# Mutating a minibinder against a Gemmobacter Hpt domain-containing protein

The target was an Hpt domain-containing protein from Gemmobacter, possibly just one domain of it, and the starting design was an 89-residue minibinder.

Target sequence: MSMSETPGHSATTTRPDPLGAIRQRFLALADSYSVEIEILMEDAADPAQTAEALGEVGAIAHRVAGVAATLGFERLGDLAARLDRQLTEARRQGALSVDSHDGLIREFHAAMEDLLERGRR

Starting design: PTELQRLVGENGPEARELVKEGKLAVRMVMHLNAGKPYDPAVIAEIERLADEYEAILKQKFPKIAELLKAELSEEIKEFAEEQAAIAAQ

Backbone model:
Amino acid sequence: MSMSETPGHSATTTRPDPLGAIRQRFLALADSYSVEIEILMEDAADPAQTAEALGEVGAIAHRVAGVAATLGFERLGDLAARLDRQLTEARRQGALSVDSHDGLIREFHAAMEDLLERGRR
Amino acid sequence: PTELQRLVGENGPEARELVKEGKLAVRMVMHLNAGKPYDPAVIAEIERLADEYEAILKQKFPKIAELLKAELSEEIKEFAEEQAAIAAQ
């Protein structure tokens, strides 16, 4: 099929999406991040593990914040950036706690799960 | 905290990382197969992964290996029951 694009022919040809493969690889990473966040929040409930577990959640948020907006996942990227800043500042102050961060972590996790559900449609 | 969590805390970061890896390996397969009907190949893969991490942990952390295997075995049973319930719908 040529580069001709009409309503009757759009079902047989599409323009290449140069970010499509990267987006799909990100969705595979997001599956892993989602499960890992659940495990980390279980660990964070133990006071002896809170700082380390929340630090690891922050690392996930940092990685997602670096790429999500570029891939068109604006809400997820915004939540990731907010969480990354919040956890980074709390870590610097020695103030990481579940109570302070649980709400934003749950929003971030829920946004990721919503993205994954839509990607499977 | 559970007995597993307490023992992991007492045994330091190597034990913590291996336990986290084992949970992630098993739970990732369940996550990717959530909402699907029972598939014995999927259950066998999850059981194999649980056995693999039990064996790795047993070398240095035998009680942790036992407790992780018990926890994952219960999760696998619950997952299989959820898949069977979907098949009955």

The binder laid its second helix along a mostly helical, acidic face of the target. Binder R16, K20, K23 and R27 formed salt bridges with target E36, E42, D43, E52 and E56. Binder L24 covered target V35, E36 and I39, while M28, H31 and L32 gathered around target D31. From the binder's first helix, Q5 reached the backbone of target E42.

Every structure and outcome here comes from computation, with no affinity measured. Each trial made one mutation in the working design, meaning the best binder up to that point.

## Trial 1: Q5E

Binder Q5 hydrogen-bonded to the backbone of target E42. With glutamate there, the binder was predicted to fall far behind the starting design, and Q5 stayed. The variant could not be placed on the target with any confidence. Glutamate probably hurt by removing an amide hydrogen-bond donor and bringing negative charge toward target E42, D43 and D46.

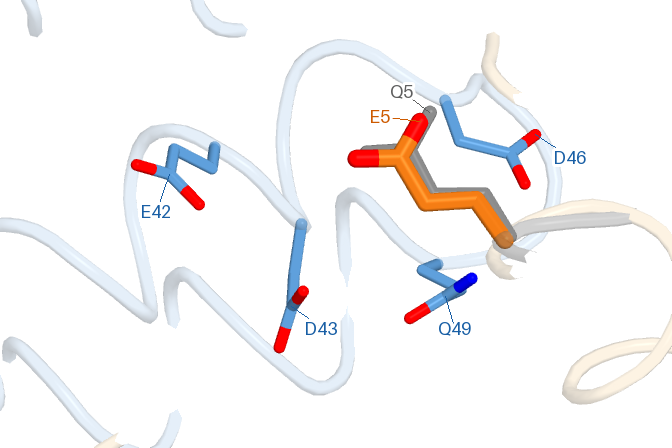
Q5E laid onto the earlier design's pose near target E42, D43, D46 and Q49, with the old side chain gray, the new one orange and target residues blue. In every panel, a dashed line is a polar contact in that particular model; the text goes by what most predictions agree on, which may be fewer bonds.

## Trial 2: K20R

Binder K20 lay against target E36 and L40 and formed salt bridges with E36 and E56. Arginine improved predicted binding, and K20R entered the working design.

R20 rested on target I39 and L40 and paired with D43 and E52 instead. Binder R16 meanwhile lost its bonds to target D43, Q49 and E56. The broad guanidinium group may have suited the space between two carboxylates, enough to outweigh those losses.

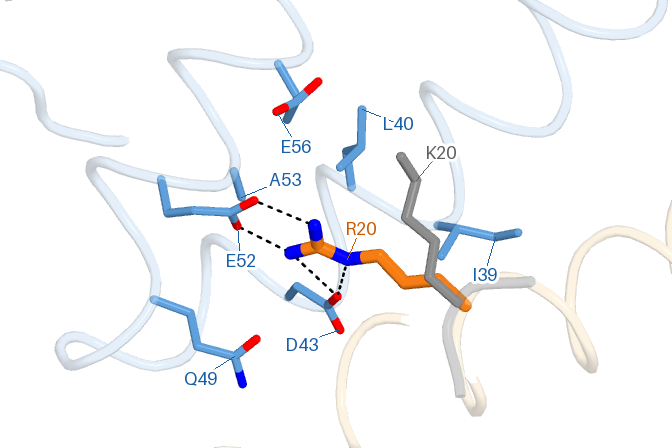
K20R among target I39, L40, D43, E52 and E56.

## Trial 3: H31R

Binder H31 hydrogen-bonded to target D31 and touched V35. On this prediction, arginine would make binding stronger, so H31R was carried forward.

R31 formed salt bridges with target D31 and E113, despite approaching the positive R120. Binder R27 and M28 gained contact with target V35, while L32 left target D31. A longer, reliably charged side chain probably helped by reaching a second acid.

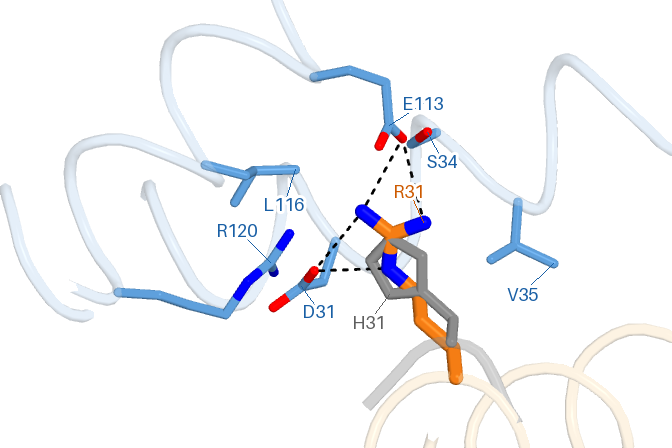
H31R with target D31, V35, E113 and R120.

## Trial 4: K23V

In the working design, binder K23 leaned on target I39. Valine sent predicted affinity sharply down and was dropped. No reliable bound arrangement emerged, so the cause is uncertain. Valine is shorter, less comfortable in a helix and uncharged, and any of these could matter beside target I39 and E42.

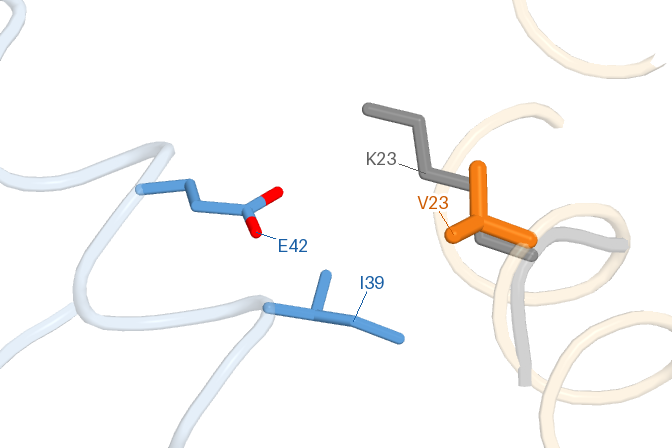
K23V beside target I39 and E42.

## Trial 5: R16A

Binder R16, early in the second helix, lay against target E52 and formed a salt bridge with it. The alanine variant was predicted to underperform the working design and was set aside. A16 only grazed target Q49, which suggests that the remaining link to E52 had been useful.

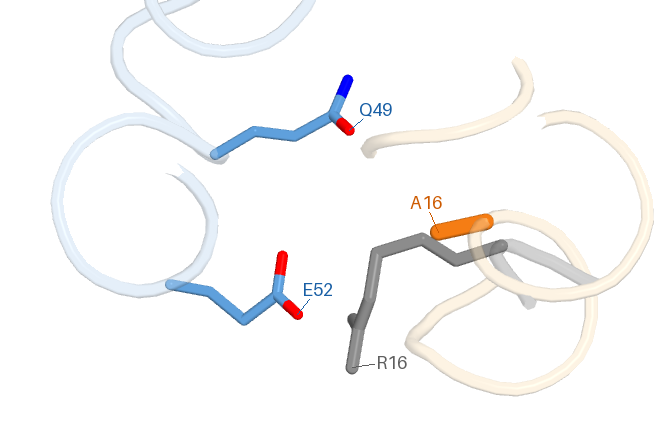
R16A near target Q49 and E52.

## Trial 6: R27Y

Binder R27 stretched across target V35 and I39 and paired with E42. Tyrosine made the modelled binding much worse, so R27 stayed. Y27 still covered both hydrophobic residues, pointing to the missing salt bridge as the likely cost.

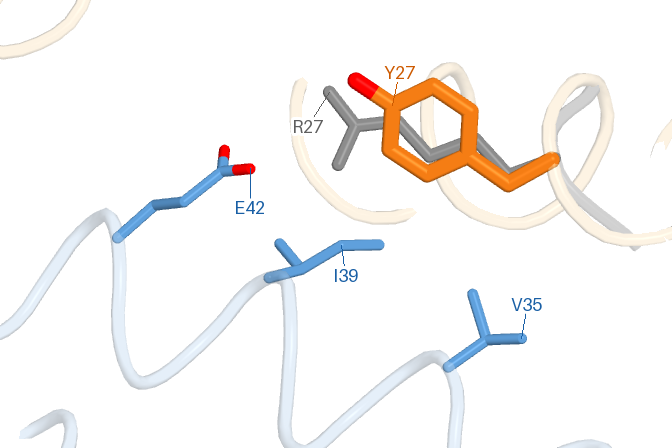
R27Y with target V35, I39 and E42.

## Trial 7: R27H

Histidine next replaced the same arginine, with its contacts to target V35, I39 and E42. Predicted binding was far weaker, and the mutation was discarded. H27 made no salt bridge and hardly reached V35 or I39, although binder R31 gained contact with V35. Both substitutions suggest that position 27 needed length and positive charge together.

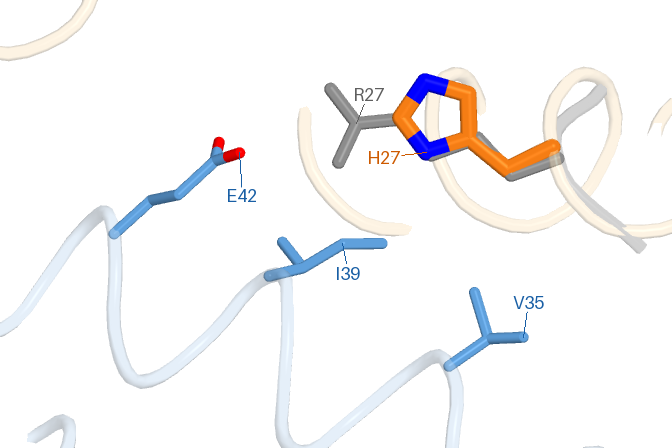
R27H with target V35, I39 and E42.

## Trial 8: L24P

Binder L24 sat against target V35, midway along the binding helix. Expected affinity dropped steeply with proline, so leucine remained. The prediction offered no trustworthy complex. Proline lacks the backbone NH needed for helical hydrogen bonding and probably distorted the helix, so this says little about leucine's own contribution.

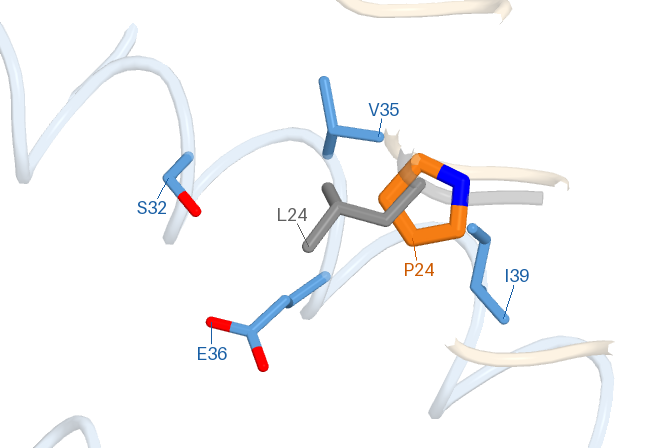
L24P facing target S32, V35, E36 and I39.

## Trial 9: L32R

Binder L32 no longer had a consistent target contact. The arginine variant outperformed the working design in the prediction, and L32R was kept.

R32 formed a salt bridge with target D31, and binder R31 now nestled against target D31 and V35. The bridge alone need not explain the gain. Replacing an idle hydrophobic side chain, or seating R31 more snugly, could also have helped.

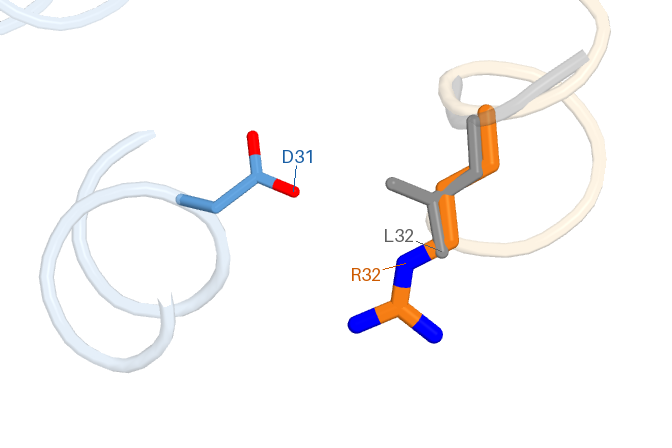
L32R beside target D31.

## Trial 10: M28V

Binder M28 spanned target D31, S32 and V35. Valine worsened computed binding and was not kept. V28 held on to S32 and V35 but lost D31. Binder R20 gained a hydrogen bond to target Q49, and L24 touched target E36, but these apparently did not make up for methionine's flexible reach.

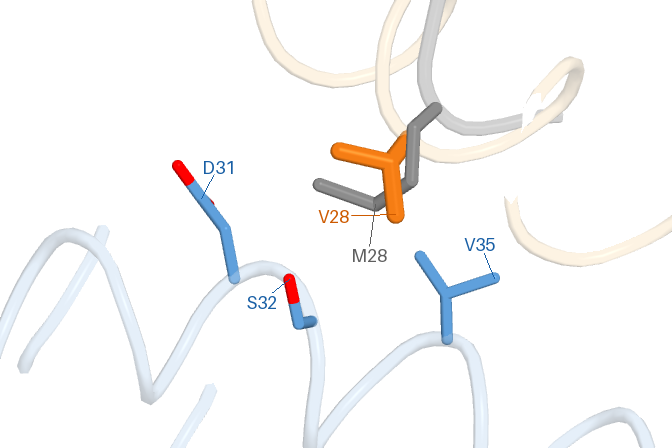
M28V against target D31, S32 and V35.

## Trial 11: R6A

Binder R6, in the first helix, had no lasting partner on the target. On this prediction, alanine would leave binding about the same, and the working design kept R6. A6 merely brushed target D46. A positive charge that paired with nothing seemed dispensable, even near an acidic surface.

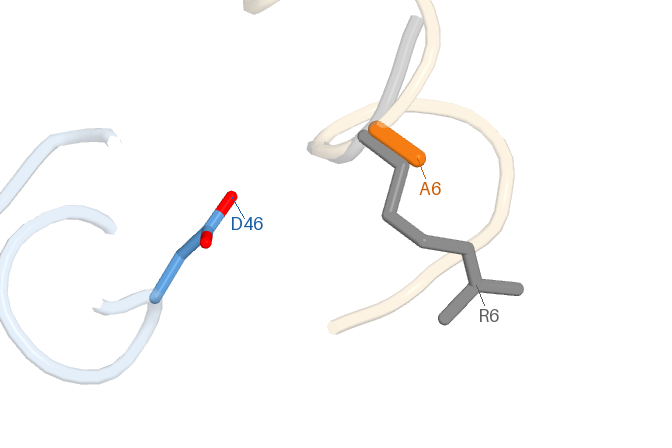
R6A near target D46.

## Trial 12: R32D

Binder R32 formed a salt bridge with target D31, and aspartate reversed its charge. Predicted affinity stayed roughly flat, so R32 remained. D32 put a negative charge beside target D31 with no evident penalty, suggesting that the bridge contributed little.

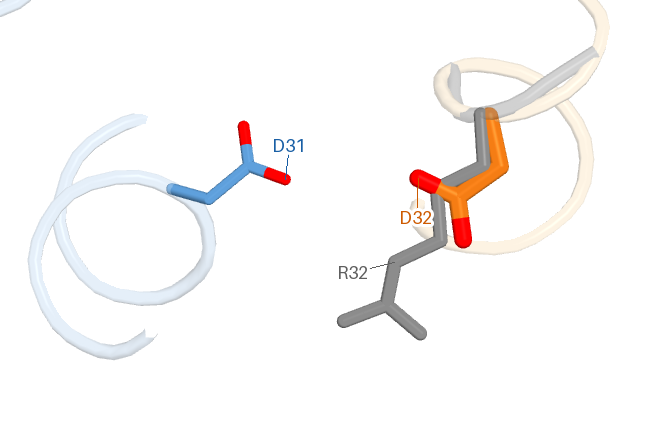
R32D beside target D31.

## Trial 13: R32Y

Tyrosine then replaced the arginine paired with target D31. This binder was predicted to perform like the working design and was not adopted. Y32 rested against D31, and binder L24 picked up target E36. A neutral ring apparently served as well as a charge here.

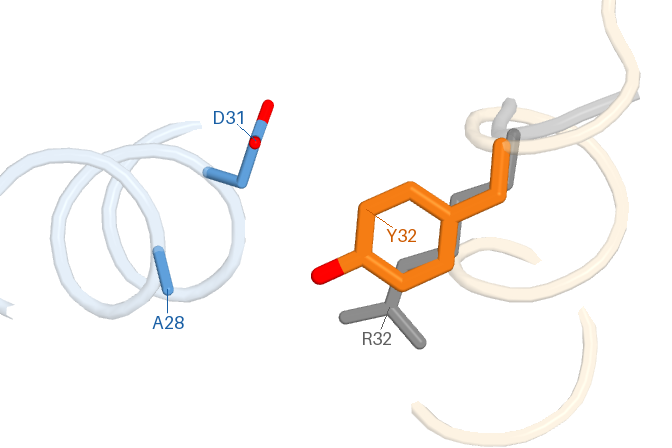
R32Y near target A28 and D31.

## Trial 14: Q5R

Binder Q5 hydrogen-bonded to the backbone of target E42 and, through its own backbone, to target Q49. Arginine made no real difference to modelled binding, so Q5 stayed.

R5 kept the Q49 bond and traded the E42 backbone bond for close contact and salt bridges with target E42 and D43. Together with Q5E, this suggests that the site accepted a neutral or positive hydrogen-bond donor but not an acid.

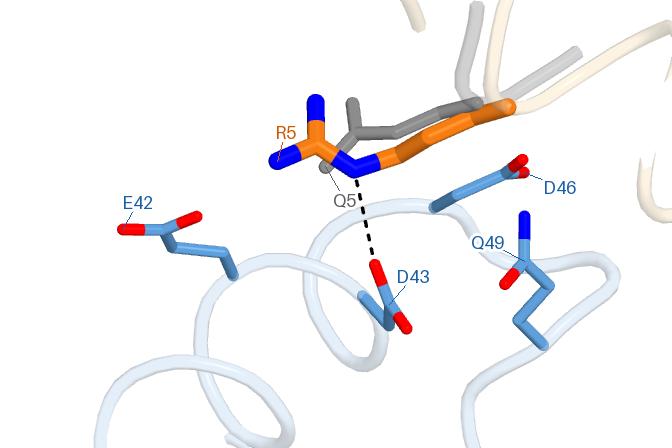
Q5R among target E42, D43, D46 and Q49.

## Trial 15: R16Y

Binder R16 still held its salt bridge with target E52. With tyrosine, binding was predicted to be much weaker, and the mutation was dropped.

Y16 touched target E52 and hydrogen-bonded to D43. Binder R20 lost target I39 and D43 and turned to E36 and E56, while binder Q5 lost its bond to target E42. The ring likely both removed a useful charge and displaced R20.

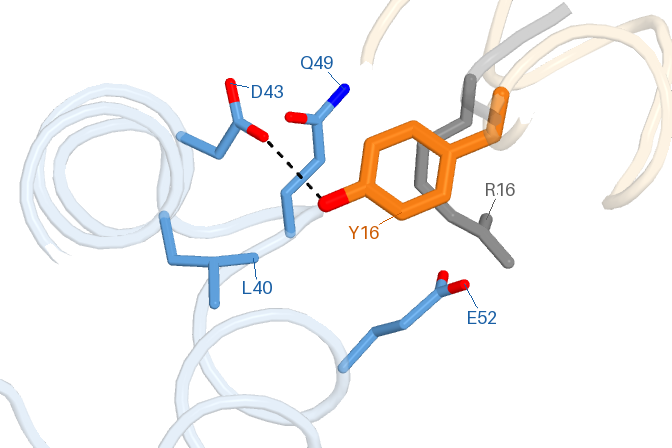
R16Y with target L40, D43, Q49 and E52.

## Trial 16: P13E

Binder P13, near the start of the second helix, made no persistent target contact. Expected affinity was about level with glutamate, so the working design was unchanged. E13 found no partner either, and its charge probably sat too far from the target to matter.

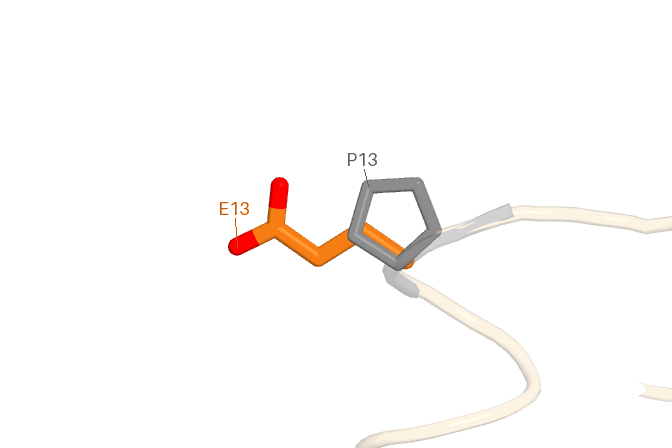
P13E, with no target residue close enough to be drawn.

## Trial 17: R32K

Lysine preserved the charge of binder R32, the partner of target D31. The variant matched the working design in predicted binding, and R32 stayed. K32 formed no stable contact, while binder L24 gained target E36. With aspartate, tyrosine and lysine all about equal to arginine, the earlier gain may have come mostly from removing leucine, though the contacts do not settle it.

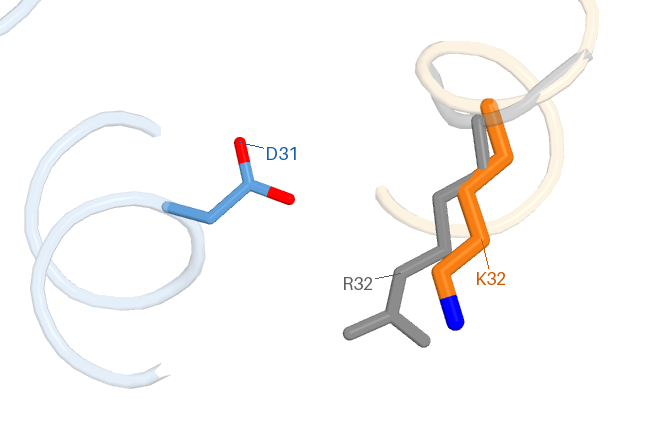
R32K near target D31.

## Trial 18: R16F

Phenylalanine replaced binder R16, which had lain against and paired with target E52. Modelled binding became far worse, so R16 was retained.

F16 touched target L40, D43, Q49 and E52, but binder R20 lost target I39 and both its salt bridges. Both aromatics at position 16 fared far worse, against a plainer loss for alanine, probably because they disturbed R20 as well as removing the charge.

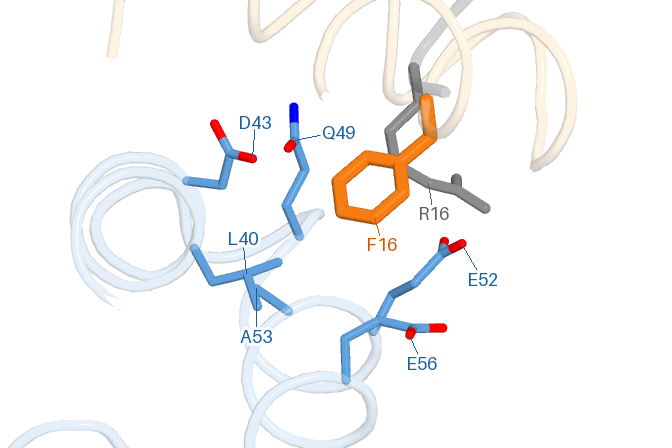
R16F among target L40, D43, Q49 and E52.

## The final design

The best design overall carried K20R, H31R and L32R. It was predicted to bind far better than the start, with a confidently modelled interface.

Final design: PTELQRLVGENGPEARELVREGKLAVRMVMRRNAGKPYDPAVIAEIERLADEYEAILKQKFPKIAELLKAELSEEIKEFAEEQAAIAAQ

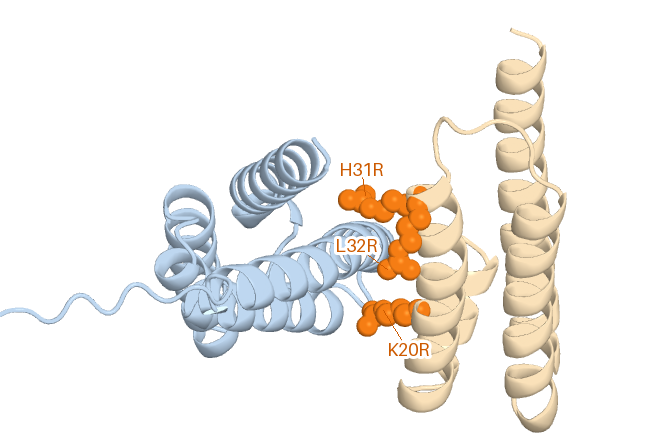
The whole final complex, with the target pale blue, the binder pale orange and the side chains changed from the start as orange spheres.

## What this target wants from a binder

The predictions favored a helix whose long, positive side chains crossed the target's hydrophobic V35, I39 and L40 and ended at its acids. Arginine carried the interface at four binder positions: 16 paired with target E52, 20 with D43 and E52, 27 with E42, and 31 with D31 and E113. It did better than lysine at 20 and histidine at 31, so the type of side chain appeared to matter along with its charge.

Between these, the models favored keeping binder K23 against target I39, L24 over V35 and I39, and M28 across D31, S32 and V35. At binder position 5, glutamine and arginine served about equally. Position 32 accepted every charged or polar replacement tried, while 6 and 13 were indifferent to the one mutation each received.

The predictions argued against an acid at binder position 5, alanine or aromatic rings at 16, tyrosine or histidine at 27, valine at 23 or 28, and proline at 24. Extra contacts were no guarantee of better predicted binding, especially when a neighboring arginine lost its partners in exchange.